Client: The target is the ribonuclease P protein component from Candidatus Saccharibacteria: MLERRFRFHGQGGLRWLYRKGRSVSNQHMSLKYSRNASRVHSRFTVVVTKKVYKAAAKRNRIRRRVYEIVRRHWQQIEAPYDIALTVRDPLALVMPPEELSQAVLGLLASARLLKNQQVEGGLK

The starting nanobody is: QVQLVESGGGLVQAGGSLRLSCAASGYNLSYYPLGWFRQAPGKEREGVAAMFDFFGKTLYADSVKGRFTISRDKGKNTVYLQMDSLKPEDTATYYCAAGLILPGRIKFAHWGQGTQVTVSS

Consultant: All effects on binding here are inferred from computed models of the complex and how their interfaces score, not from measurements.

Client: The first candidate is Y32Q, numbering straight along each chain. What happens?

Consultant: The binder's Tyr32, in CDR1, hydrogen-bonds to target Glu98 and rests against both it and Gln102. The edit is predicted to impair binding, so the starting design remains our baseline, the best design so far. Glutamine only grazes target Gln102 and loses Glu98. A flexible amide probably cannot replace the broad surface of a ring against this helix.

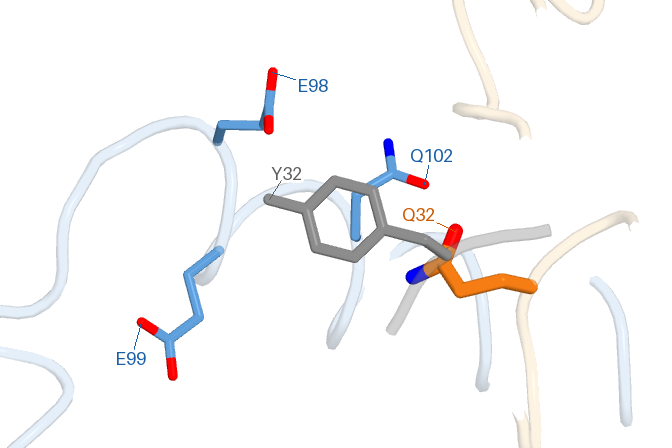
Y32Q is shown near target Glu98, Glu99 and Gln102, with the old side chain in gray, the new one in orange and target residues in blue. Only one of the repeated predictions is pictured each time, with dashes for its possible hydrogen bonds; the text follows the consensus of the predictions, so the two can differ.

Client: What about I106M, in CDR3?

Consultant: The binder's Ile106 lies against target Gln117 and Val119, while its backbone pairs with those of Gln118 and Glu120. This candidate scores below the baseline. Methionine keeps the pairing but loses Val119. Binder Gly104 also loses its hydrogen bond to target Gln117, and binder Tyr32 its packing against target Glu98. Isoleucine's compact, branched shape likely fits this target loop better.

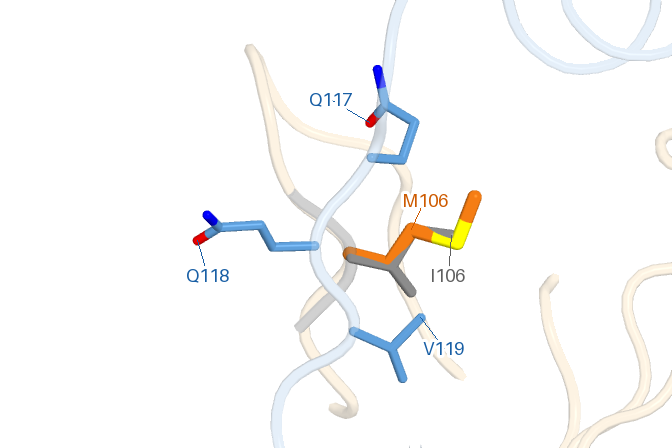
I106M is shown with target Gln117, Gln118 and Val119.

Client: How does F52N fare?

Consultant: Phe52, in the binder's CDR2, touches target Val119. Predicted binding is essentially unchanged, and the edit is not kept. Asparagine makes no lasting target contact, but binder Phe108 now meets Val119, and the backbone of binder Gly99 bonds to target Gln102. Those gains may offset the loss in this particular design.

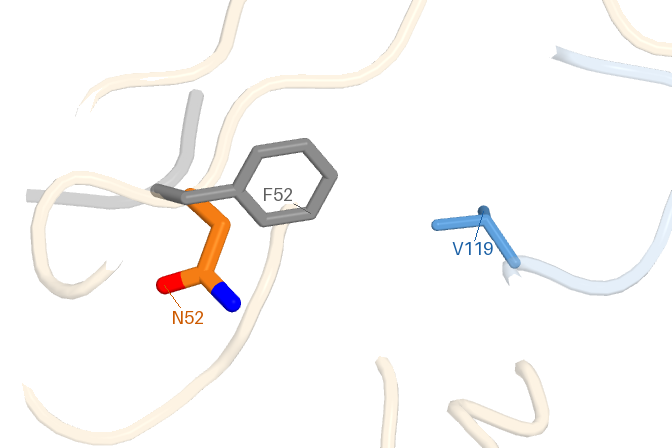
F52N is shown beside target Val119.

Client: And F108L?

Consultant: Phe108, in the binder's CDR3, only brushes target Val119 and Glu120. The candidate scores far below the baseline. Leucine settles against target Glu120 and Gly121, and binder Tyr31 reaches target Met95, but the bond from binder Gly104 to target Gln117 disappears. These contacts hardly explain so large a drop. Perhaps the ring supports the shape of CDR3.

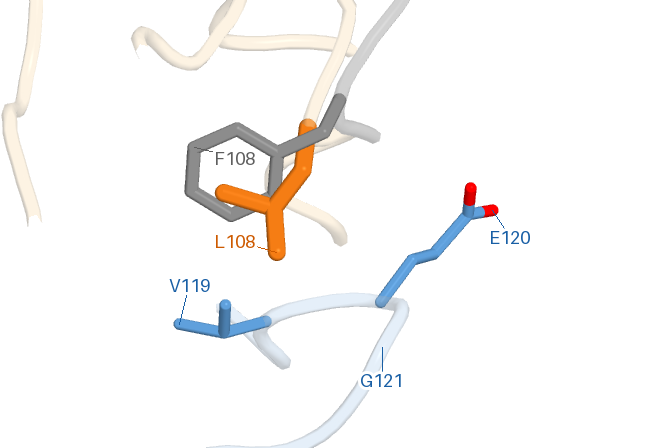
F108L is shown with target Val119, Glu120 and Gly121.

Client: What does L59D do?

Consultant: The binder's Leu59, in CDR2, sits against Leu123 and Lys124 at the end of the target chain. The result is level with the baseline, so leucine stays. Aspartate still touches Leu123 but forms no salt bridge with Lys124. This edge of the interface seems tolerant, possibly because the target's tail is flexible.

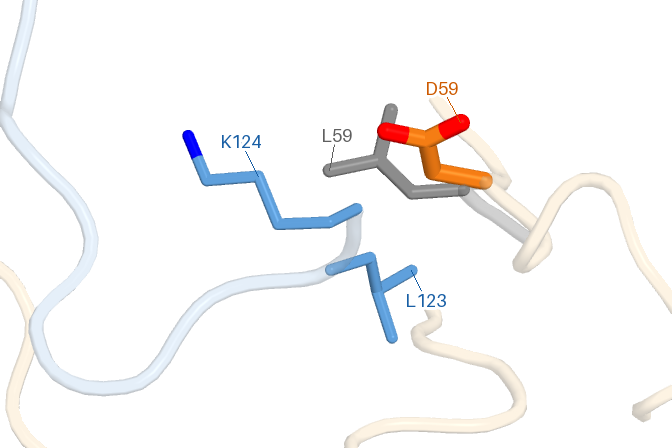
L59D is shown near target Leu123 and Lys124.

Client: What happens with I106N?

Consultant: Binder Ile106, again, has side-chain contacts with target Gln117 and Val119 and backbone bonds to Gln118 and Glu120. This edit is predicted to impair binding severely. The binder cannot be placed reliably, so there are no new contacts to read. Since both methionine and the polar asparagine fall short, the position appears to need hydrophobicity as well as a particular shape.

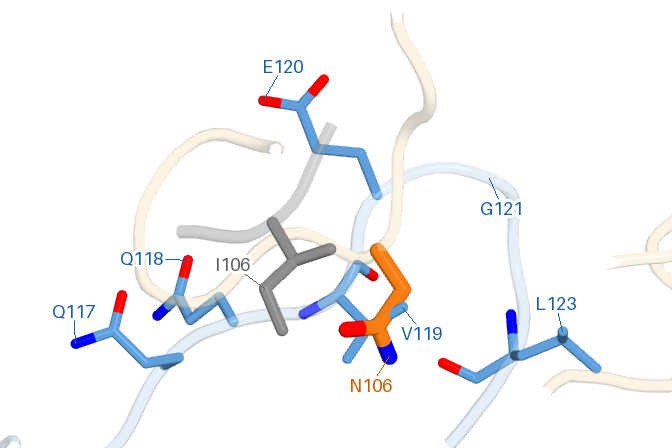
The I106N variant is laid onto the earlier design's pose, beside target Gln117 through Gly121 and Leu123.

Client: How about K107R?

Consultant: Lys107, in the binder's CDR3, leans on target Glu120. The candidate scores about the same as the baseline and is not carried forward. Arginine keeps that contact and adds a salt bridge to Glu120. The charge pair may gain little over the interactions both groups already have with water.

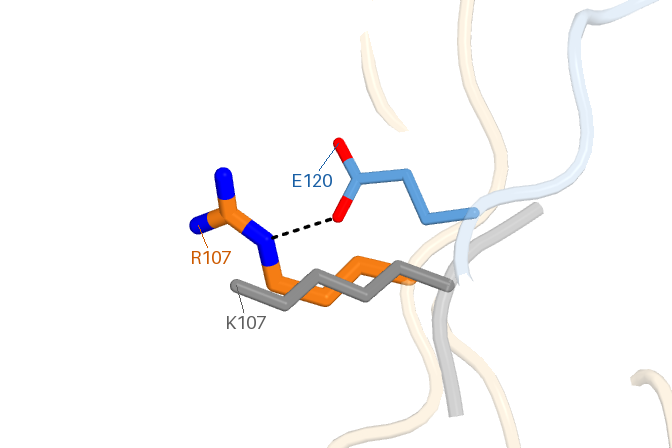
K107R is shown next to target Glu120.

Client: And Y31H, in CDR1?

Consultant: The binder's Tyr31 hydrogen-bonds to target Gln27 and His28, and touches His28, Glu99, Gln102 and Ala103. Predicted binding holds steady, leaving the baseline as it is. Histidine retains the His28 bond and the contacts with Gln102 and Ala103, while binder Tyr32 stops packing against target Glu98. Tyrosine's additional contacts apparently contribute little overall.

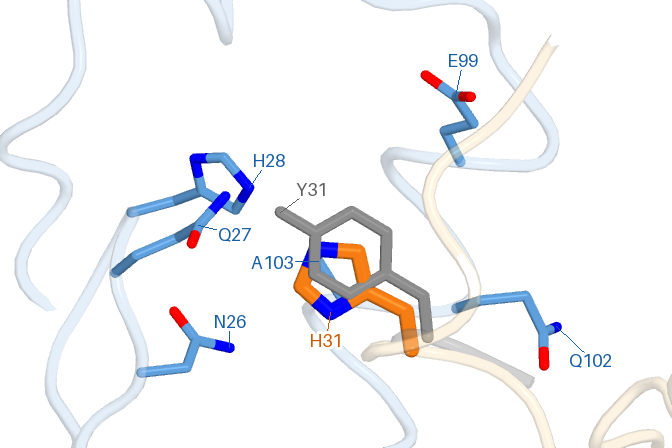
Y31H is shown with target Gln27, His28, Glu99, Gln102 and Ala103.

Client: What comes of Y32F together with D53E?

Consultant: Binder Tyr32 bonds to target Glu98 and lies against it and Gln102, whereas Asp53, in the binder's CDR2, has no stable target contact. The pair is predicted to improve binding and becomes the new baseline. Phe32 rests on target Glu99 and Gln102, and Glu53 still has no stable partner on the target. Binder Tyr27 gains contacts with target Pro96 and Glu98, and the backbone of binder Asn28 bonds to target Glu99. Removing the hydroxyl while keeping the ring may let CDR1 settle differently on the helix, but neither edit can be credited alone.

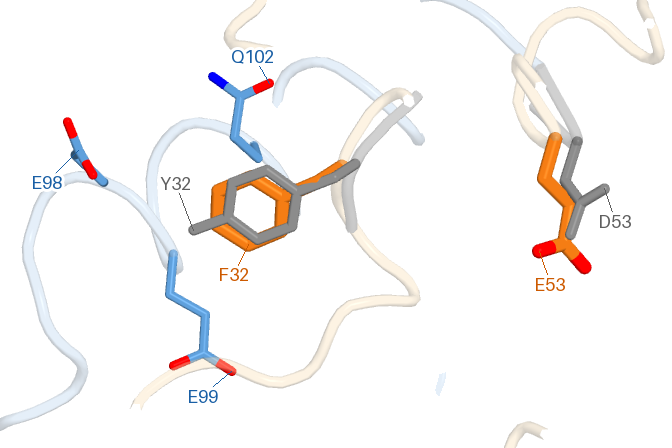
Y32F and D53E are shown with target Glu98, Glu99 and Gln102.

Client: On that baseline, what does L100P do?

Consultant: Leu100, in the binder's CDR3, presses against target Glu98 and Gln102. The candidate scores far below the baseline. Proline scarcely reaches either residue, and neighbouring binder Ile101 loses its packing with target Gln102 and Leu105. Binder Phe32 shifts from target Glu99 to Glu98, and new backbone bonds from binder Gly47 and Phe54 to target Leu123 and Ser110, respectively, do not compensate. Proline's constrained backbone probably distorts this stretch of CDR3.

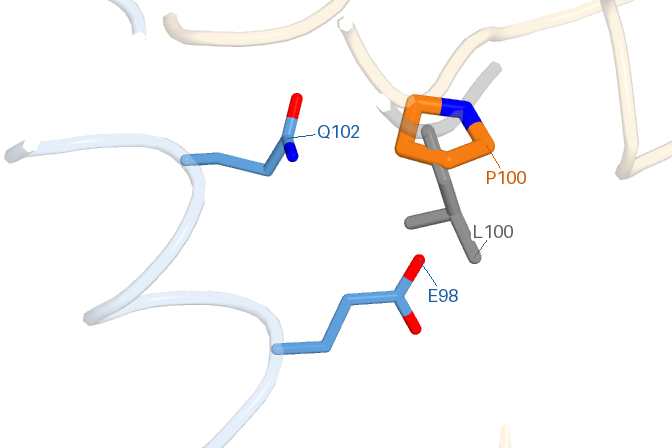
L100P is shown beside target Glu98 and Gln102.

Client: What about F32L with F54Y?

Consultant: Binder Phe32 touches target Glu99 and Gln102, and Phe54, in the binder's CDR2, covers target Gly106. Together the edits are predicted to impair binding, so neither is kept. Leu32 holds only Gln102, while Tyr54 touches Gly106 and adds target Ser110. Binder Phe37 gains target Gly121, but the binder loses Tyr27's contact with target Pro96, Asn28's bond to target Glu99 and Ile101's packing against target Gln102. That is consistent with position 32 preferring a ring, though the added bulk at 54 could also be responsible.

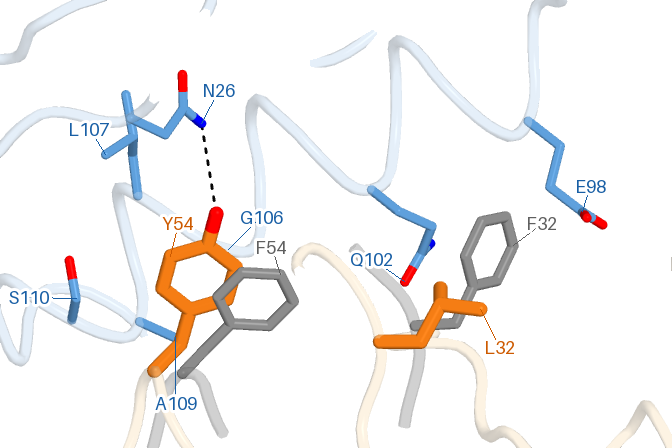
F32L and F54Y are shown with target residues including Glu98, Gln102, Gly106, Ala109 and Ser110.

Client: How does Y31N turn out?

Consultant: In this baseline, binder Tyr31 bonds to target His28 and contacts His28, Gln102 and Ala103. The candidate scores above the baseline and replaces it. Asparagine gives up His28 but keeps Gln102 and Ala103, and binder Phe55 gains a contact with target Gln117. A smaller side chain may sit more easily against the helix, although the contacts do not clearly explain why histidine, in the earlier setting, makes no difference.

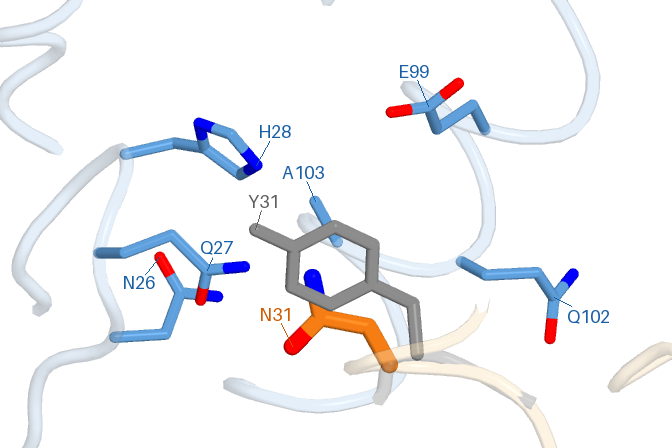
Y31N is shown near target Gln27, His28, Glu99, Gln102 and Ala103.

Client: And F54A?

Consultant: The binder's Phe54 now lies over Gly106 and Ala109 of the target helix. The edit is predicted to improve binding, and it joins the baseline. Alanine still touches Gly106, and its backbone forms a hydrogen bond with the backbone of target Ser110. A methyl group probably lets CDR2 approach this flat patch more comfortably than a ring does.

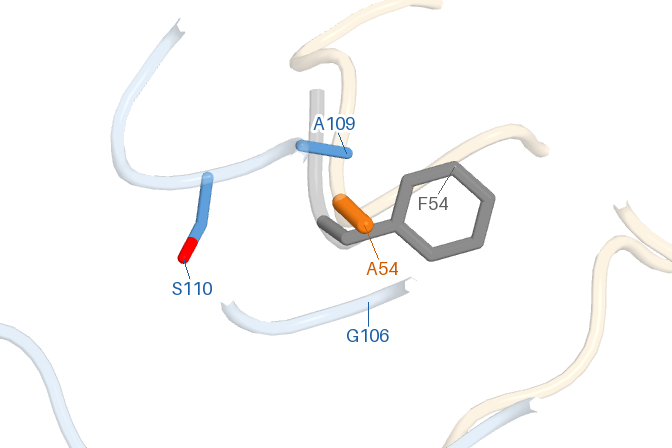
F54A is shown with target Gly106, Ala109 and Ser110.

Client: What does F52N do on this baseline?

Consultant: Binder Phe52 still rests against target Val119. This time the candidate scores far below the baseline, and phenylalanine stays. Asparagine again finds no lasting contact, and now nothing is gained elsewhere. Binder Ala54 loses its backbone bond to target Ser110, and binder Arg105 its packing against target Glu120. The intervening edits may have left CDR2 more dependent on Phe52, so a neutral result in one design need not transfer to another.

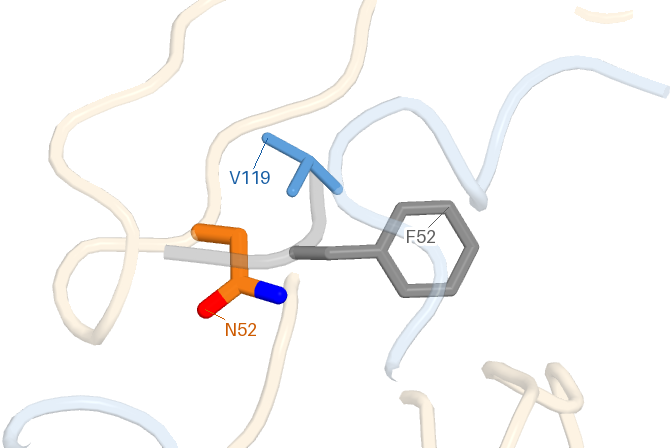
F52N is shown next to target Val119.

Client: What about N28K combined with L100P?

Consultant: Asn28, in the binder's CDR1, only skims target Gln27 and Glu99, while binder Leu100 sits against target Glu98 and Gln102. The pair is predicted to impair binding greatly, and no dependable arrangement of the complex emerges. Proline is the likelier cause, given its earlier effect alone, but lysine's share cannot be separated.

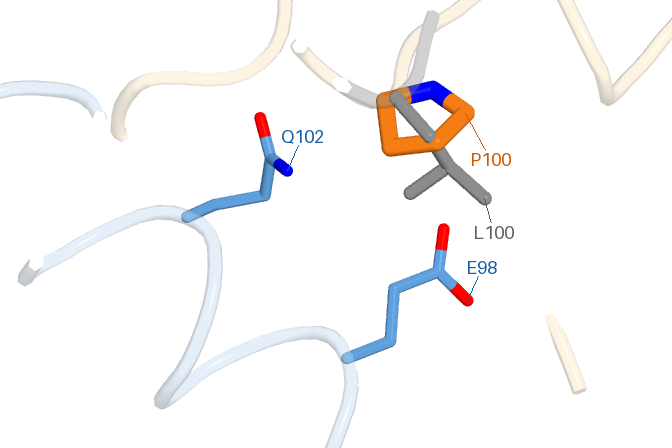
L100P is shown with target Glu98 and Gln102.

Client: Which design is best overall?

Consultant: The one carrying Y31N, Y32F, D53E and F54A. It scores far above the starting design, and its interface is predicted with confidence. Its sequence is: QVQLVESGGGLVQAGGSLRLSCAASGYNLSNFPLGWFRQAPGKEREGVAAMFEAFGKTLYADSVKGRFTISRDKGKNTVYLQMDSLKPEDTATYYCAAGLILPGRIKFAHWGQGTQVTVSS

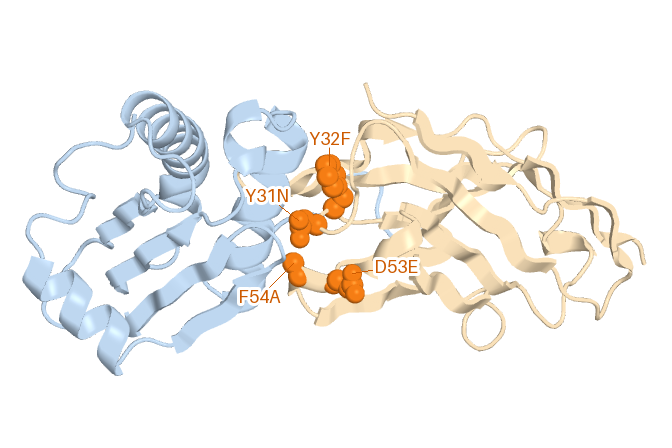
The whole final complex is shown with the target in pale blue, the binder in pale orange and the side chains that differ from the start as orange spheres.

Client: So what does this target want from a binder?

Consultant: The predictions favor holding two regions together. One is the target helix from Glu98 to Ser110, where binder Asn31, Phe32, Leu100 and Ile101 surround target Gln102, and binder Tyr27 and His110 hydrogen-bond to target Glu98. Here the models favor a small polar residue at binder position 31, probably an aromatic ring at 32, leucine at 100 and a small side chain at 54. Whether glutamate at 53 helps is unresolved.

The other is the target loop from Gln117 to Glu120, which pairs with the backbone of binder Gly104 and Ile106 and forms a salt bridge with binder Arg105. Here the predictions favor a branched hydrophobic residue at 106 and a ring at 52, both against target Val119, with binder Phe108 retained despite its light contact.

They argue against proline at binder position 100, methionine or asparagine at 106, and giving up the rings at 32, 108 or, in the final design, 52. Aspartate at 59 and an extra salt bridge from 107 bring no predicted gain.